# Replacing residues in a nanobody against a cod CARD protein

The surface this nanobody covers is a patch of helices and loops, rich in arginine and lysine, with a few hydrophobic side chains among the charges. It belongs to a CARD domain-containing protein from Atlantic cod, Gadus morhua. Every structure and effect described here comes from computer prediction, and none from measurement.

Target sequence: LADLELRRVRCEFVKTVKISVIRGLLDDLLEQKVFSTEDKDSVMENERSRKDRARCLIDMVIGKGEKASRIMIASMKKKYYDLCSTLGLISSPAGVGELLP

Starting nanobody: QVQLQESGGGLVQAGGSLRLSCAASGRTFRLYYMGWFRQAPGKEREFVATIDLRGGSTYYTDSVKGRFTISRDNAKNTVYLQMNSLKPDDTAVYYCAAADFYDDDPSDELVYDYWGQGTQVTVSS

The predicted pose of the binder on its target:
Amino acid sequence: LADLELRRVRCEFVKTVKISVIRGLLDDLLEQKVFSTEDKDSVMENERSRKDRARCLIDMVIGKGEKASRIMIASMKKKYYDLCSTLGLISSPAGVGELLP
Amino acid sequence: QVQLQESGGGLVQAGGSLRLSCAASGRTFRLYYMGWFRQAPGKEREFVATIDLRGGSTYYTDSVKGRFTISRDNAKNTVYLQMNSLKPDDTAVYYCAAADFYDDDPSDELVYDYWGQGTQVTVSS
Repeated sequence: LADLELRRVRCEFVKTVKISVIRGLLDDLLEQKVFSTEDKDSVMENERSRKDRARCLIDMVIGKGEKASRIMIASMKKKYYDLCSTLGLISSPAGVGELLP
Repeated sequence: QVQLQESGGGLVQAGGSLRLSCAASGRTFRLYYMGWFRQAPGKEREFVATIDLRGGSTYYTDSVKGRFTISRDNAKNTVYLQMNSLKPDDTAVYYCAAADFYDDDPSDELVYDYWGQGTQVTVSS
């Protein structure tokens, strides 16, 4: 399950995620309506360090449940391959042009 | 999206001085927090110094305090690291780095998204 996957990778996510990726994920989660503007502001404005922002982001998504967690993982796989590789979130497309929903 | 290029490295005797420069091109330099990091052979890269957008606040790792000075010239899109009283332990590749967002921990290299290629500093005894 997606929220269990996020719990599994939480420590490594906090350790390794770049600030630009945190901002990009927040934008994606806002666009997908997983986060409100207030949620995004809480991560960026109420937390003062990269690691605390990473903790706030991933814990908030986990707390929102399976659907929110699935959306975050999909966003990471689509846009942040190096991070997914580091986290052990395996992405192995069968081939170019055969990617389907 | 800023490109950074360090210069000014070289070989120097212990007790000597060097000034490193980092020229920035691309987007507006004055919008970036700038830092210097270094990596000695066989060691992990470590924080050296950081400077805010206008040069008013600086922060240094303990081992270089009083010997190194970070400064910036926003008109020339350049950040400098003046290194005095150099020691063999200062031998490393020195990297210029840029961040476009504030962070309470300027030593956290994952805050910096833009990096130069590095310049070698070698301090002989």

Residues are numbered sequentially along each chain, without an antibody numbering scheme. The nanobody meets the target through its CDR3 loop. Each design alters the template, meaning the best design so far, and is compared with it.

## D108→V

Does D108→V strengthen or weaken the predicted complex? It weakens it greatly. The binder's D108 rests against the target's R50 and forms a salt bridge with it. Valine has no charge to offer the arginine, which may be why the variant finds no reliable placement.

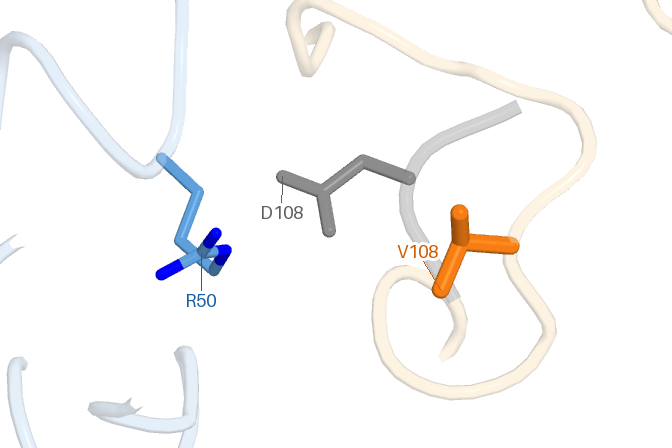
D108→V beside the target's R50, with the old side chain gray, the new one orange and target residues blue, as in all the close-ups. Each close-up shows one of several predicted models, with close polar atoms joined by dashes; the description keeps to bonds found in a majority of the models.

## D108→N

Does D108→N retain, exceed or fall short of the template's predicted binding? It falls far short, and its position on the target is uncertain. Asparagine has nearly the shape of aspartate but is neutral, suggesting that shape alone cannot satisfy the target's R50.

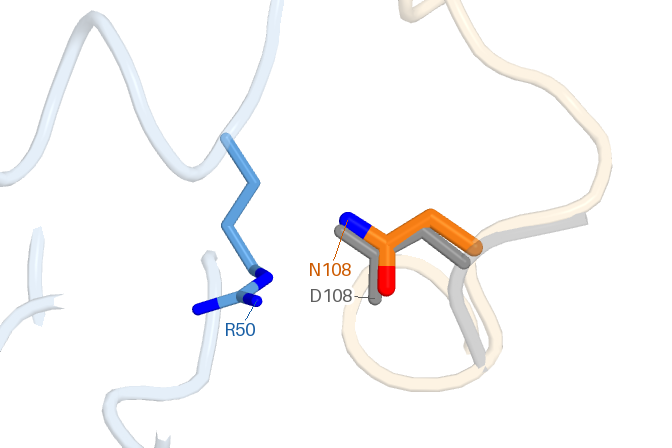
D108→N near the target's R50, with the variant overlaid on the template's pose.

## D108→T

With D108→T, is predicted binding stronger or weaker? Weaker, again with no dependable pose. Threonine's hydroxyl can form hydrogen bonds but no salt bridge with the target's R50. The contacts do not explain why this loss is smaller than with valine or asparagine.

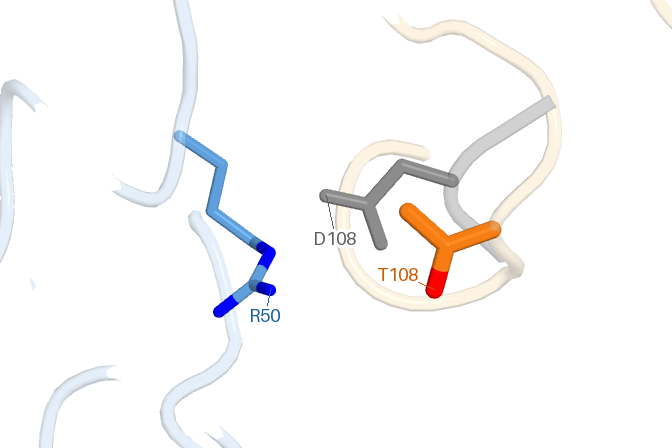
D108→T beside the target's R50.

## D108→S and L110→I

Do D108→S and L110→I leave predicted binding unchanged? No, it drops sharply, and the complex is poorly defined. In the template, L110 lies against the target's T16, K18 and R50, and its backbone hydrogen-bonds to that of I19. Isoleucine branches closer to the backbone and might fit differently, but serine also removes the charge at 108, so the blame cannot be divided.

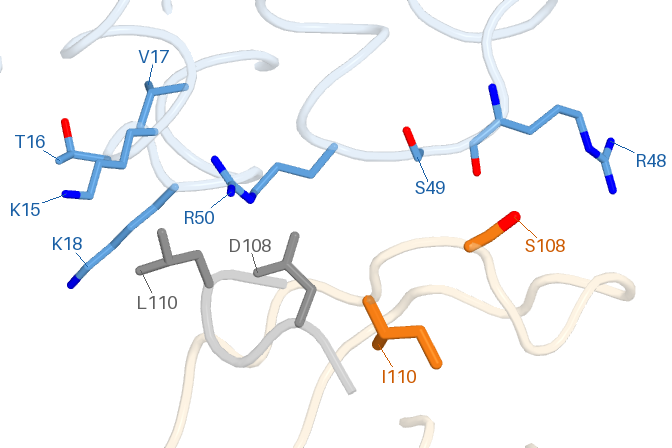
D108→S and L110→I, overlaid on the template's pose, near target residues K15 to K18 and R48 to R50.

## D103→P

Does D103→P strengthen or weaken the modelled complex? It weakens it severely, leaving no trustworthy pose. The binder's D103 sits against the target's S49 and hydrogen-bonds to the backbone of R50. Proline lacks the carboxylate suited to that bond and may also distort the loop.

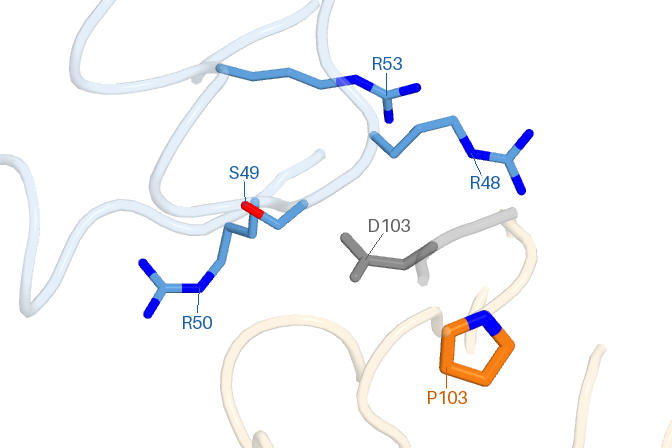
D103→P with the target's R48, S49, R50 and R53.

## L110→Y and D113→N

Does the design with L110→Y and D113→N match, exceed or fall short of the template's predicted binding? It falls short. Y110 keeps leucine's contacts, and the binder's F101 gains one with the target's I19. N113, however, loses aspartate's hydrogen bond to the target's S20 and only grazes I19, S20 and R23. That lost bond is a plausible cause, although tyrosine's bulk could contribute.

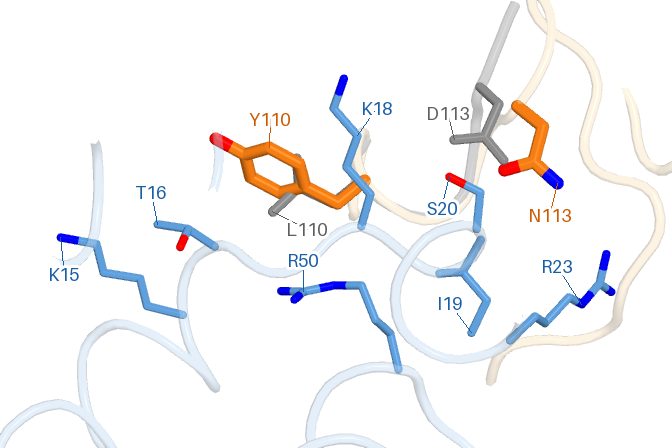
L110→Y and D113→N with target residues including T16, K18, I19, S20, R23 and R50.

## L110→Q

Stronger or weaker: which describes the predicted binding of L110→Q? Much weaker, with no settled placement. Leucine can lie against the nonpolar parts of the target's T16, K18 and R50, and glutamine's polar amide probably suits that setting poorly.

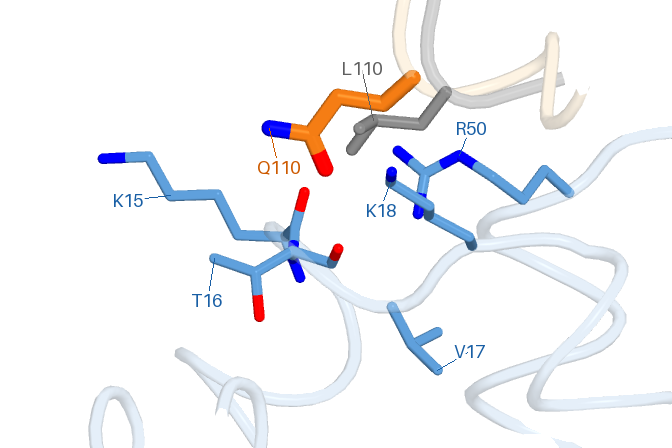
L110→Q with the target's K15 to K18 and R50.

## F101→Y

Does F101→Y leave expected binding unchanged? Yes, more or less, so the template stays. Both rings rest on the target's R23 and M44, and the added hydroxyl makes no evident new bond.

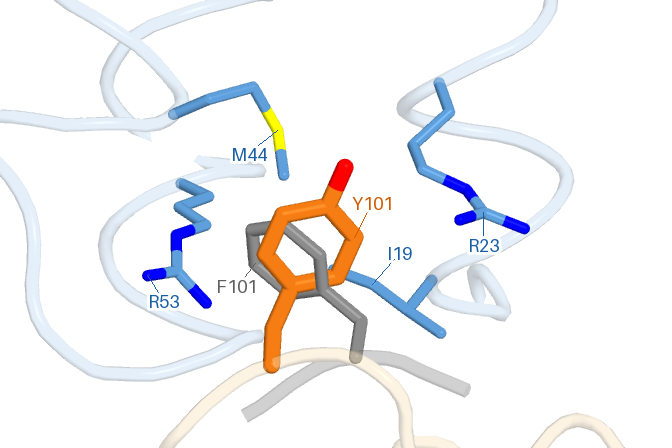
F101→Y with the target's I19, R23, M44 and R53.

## D103→G

Does D103→G strengthen or weaken the predicted complex? It weakens it greatly, and the pose becomes uncertain. Glycine has no side chain to meet the target's S49 or the backbone of R50. Since flexible glycine and rigid proline both fare badly, the missing aspartate is the likely common cause.

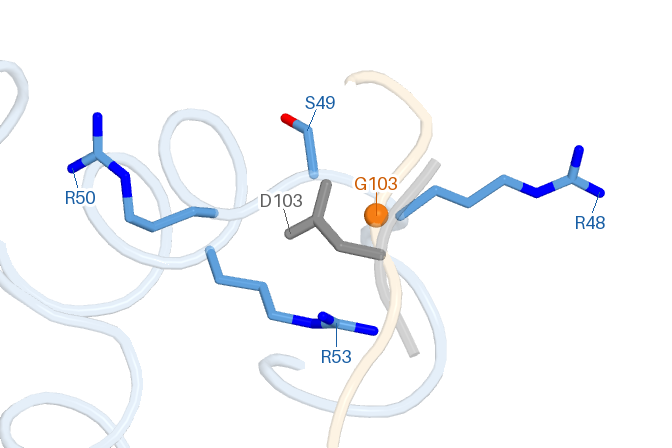
D103→G with the target's R48, S49, R50 and R53.

## D104→E and L110→K

With D104→E and L110→K, does the design retain, exceed or fall short of the template's predicted binding? It falls far short and cannot be placed reliably. The binder's D104 holds the target's R48 through packing, a salt bridge and a backbone hydrogen bond. Glutamate preserves the charge, whereas lysine brings a positive charge toward the target's K18 and R50. Repulsion is a reasonable suspect, though neither replacement is tested alone.

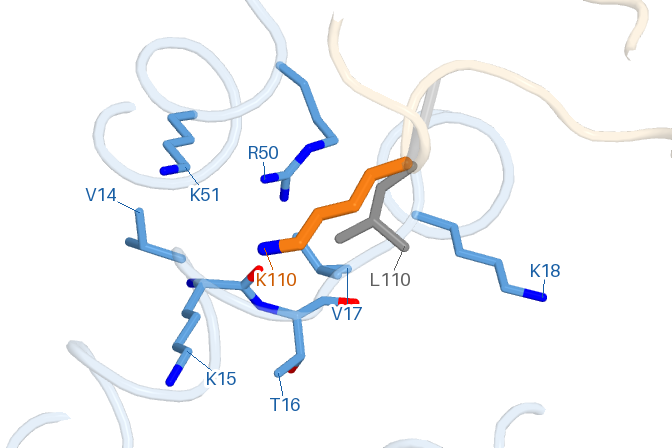
L110→K, overlaid on the template's pose, near target residues including T16, K18, R50 and K51.

## D108→E and D113→W

Is computed binding stronger or weaker with D108→E and D113→W? Far weaker, with no convincing pose. Glutamate keeps the charge facing the target's R50 but extends its reach, while tryptophan puts a bulky ring where aspartate bonds to S20. Either could be responsible, so we cannot tell whether glutamate alone would serve at 108.

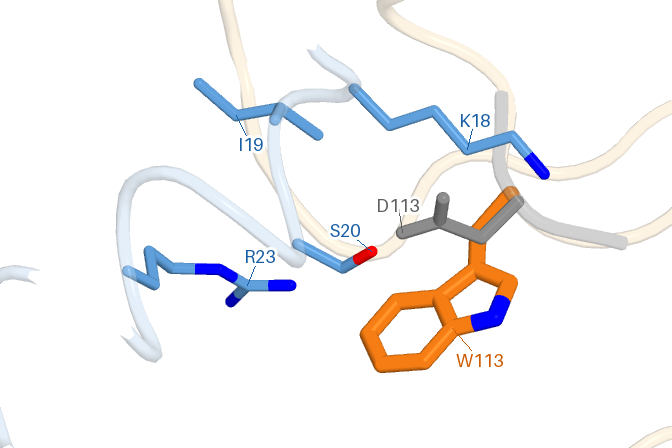
D113→W, overlaid on the template's pose, near the target's K18, I19, S20 and R23.

## D104→L

Does D104→L leave predicted binding unchanged? Yes, approximately, and the template is kept. Leucine gives up the salt bridge to the target's R48 but preserves the packing and the backbone hydrogen bond. Salt bridges evidently differ in value, and this one appears dispensable.

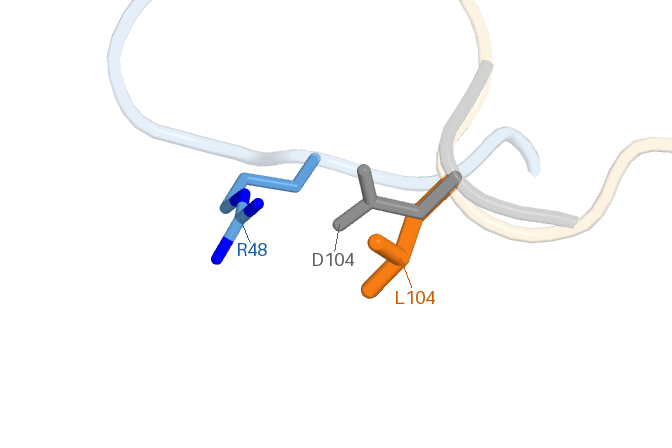
D104→L beside the target's R48.

## F101→P

Does F101→P strengthen or weaken the modelled complex? It weakens it drastically, and no clear pose emerges. Proline's small ring probably cannot replace phenylalanine against the target's R23 and M44, and it restricts the CDR3 backbone.

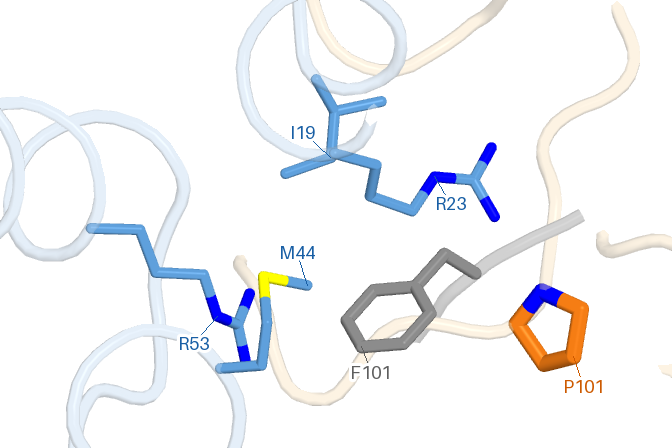
F101→P, overlaid on the template's pose, near the target's I19, R23, M44 and R53.

## V111→I

Does V111→I retain, exceed or fall short of the template's predicted binding? It exceeds it, and this design becomes the template. Both side chains lie against the target's R50. Isoleucine's extra carbon may fill the space beside the arginine more snugly.

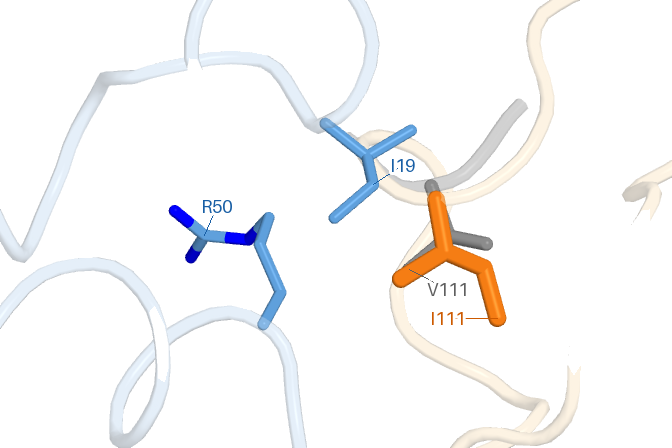
V111→I with the target's I19 and R50.

## R30→S and F101→I

Which word fits predicted binding after R30→S and F101→I, stronger or weaker? Stronger, and both replacements enter the template. With I111 in place, F101 touches the target's I19, R23, M44 and R53, whereas I101 keeps only I19 and R53, perhaps with a better fit. The binder's position 30, in CDR1, makes no lasting contact before or after, though losing its positive charge might help near a basic surface. Neither replacement can claim the gain alone.

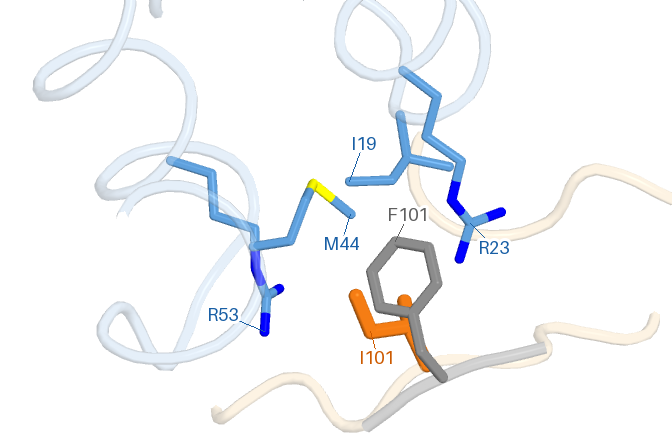
F101→I with the target's I19, R23, M44 and R53.

## I101→Y and D108→Q

Do I101→Y and D108→Q leave expected binding unchanged? No, it falls steeply, and the placement becomes unreliable. Tyrosine replaces the isoleucine against the target's I19 and R53, and glutamine cannot form the salt bridge to R50. Tyrosine is tolerated in the starting design while every neutral residue tried alone at 108 does harm, so suspicion falls mainly on glutamine.

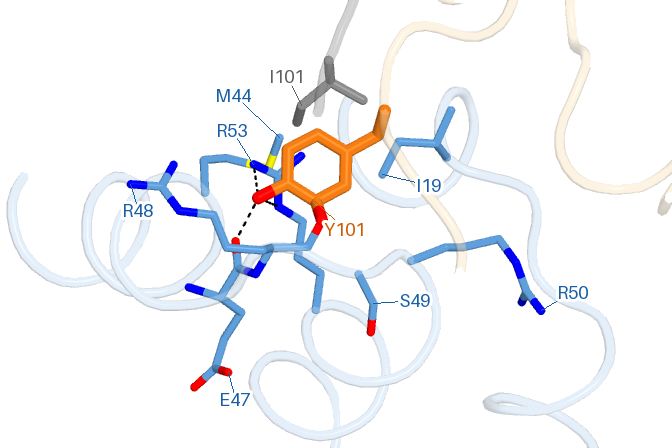
I101→Y with target residues including I19, M44, R50 and R53.

## F29→S

Does F29→S strengthen or weaken the predicted complex? It strengthens it, and S29 joins the template. Neither residue at this CDR1 position touches the target consistently, so contacts do not explain the gain. An indirect effect on the binder's loops is possible.

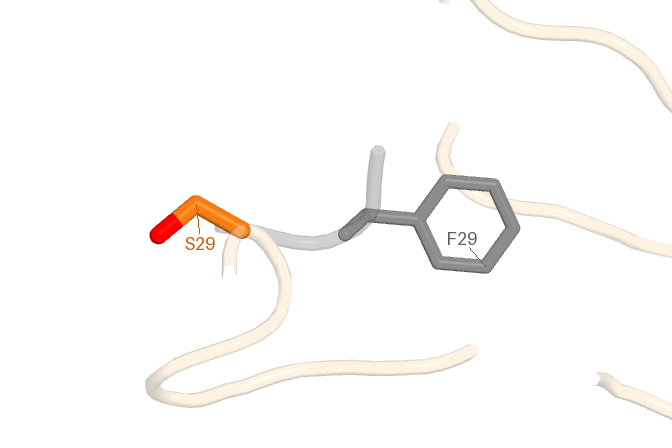
F29→S, with no target residue near enough to be drawn.

## D103→Y

Does D103→Y match, exceed or fall short of the template's predicted binding? It falls far short, with no credible pose. Tyrosine's large ring seems unable to reproduce aspartate's fit against the target's S49 and its bond to the R50 backbone.

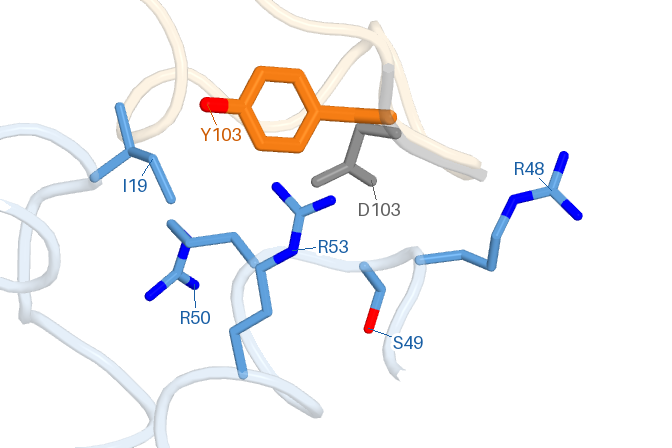
D103→Y with the target's I19, R48, S49, R50 and R53.

## What this target wants from a binder

The best design carries F29→S, R30→S, F101→I and V111→I. Its interface is modelled with confidence, and its predicted binding is far better than that of the starting nanobody.

Final sequence: QVQLQESGGGLVQAGGSLRLSCAASGRTSSLYYMGWFRQAPGKEREFVATIDLRGGSTYYTDSVKGRFTISRDNAKNTVYLQMNSLKPDDTAVYYCAAADIYDDDPSDELIYDYWGQGTQVTVSS

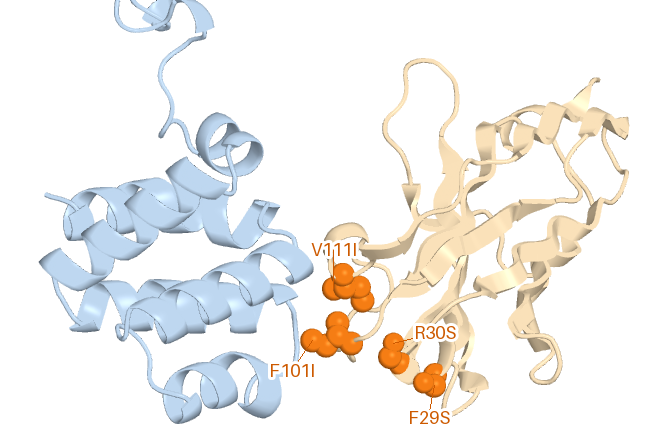
The whole final complex, with the target pale blue, the binder pale orange and the side chains that differ from the start as orange spheres.

The predictions favor a CDR3 built around the target's R50. The binder's D108 pairs with its charge, D103 bonds to its backbone, and L110 and I111 pack against it. Aspartate is preferred at both 103 and 108, leucine at 110, and isoleucine over valine at 111.

At 101, the models favor a sizeable hydrophobic side chain, with isoleucine against the target's I19 and R53 in the best design. Position 104 accepts aspartate or leucine, both of which keep the packing and backbone bond with the target's R48. Aspartate is the safest choice at 113, where it finally rests on the target's S20 and forms a salt bridge with R23, although it is only ever replaced alongside another residue.

In the final model, the binder's D100 also pairs with R23, and Y102 hydrogen-bonds to R48 and R53, but neither is tested by replacement. Away from the interface, serine is favored at 29 and accompanies a gain at 30.

The predictions argue against neutral residues at 108, proline, glycine or tyrosine at 103, proline at 101, and glutamine or, less certainly, lysine at 110. On this basic surface, they favor acids at particular positions with nonpolar side chains packed beside them.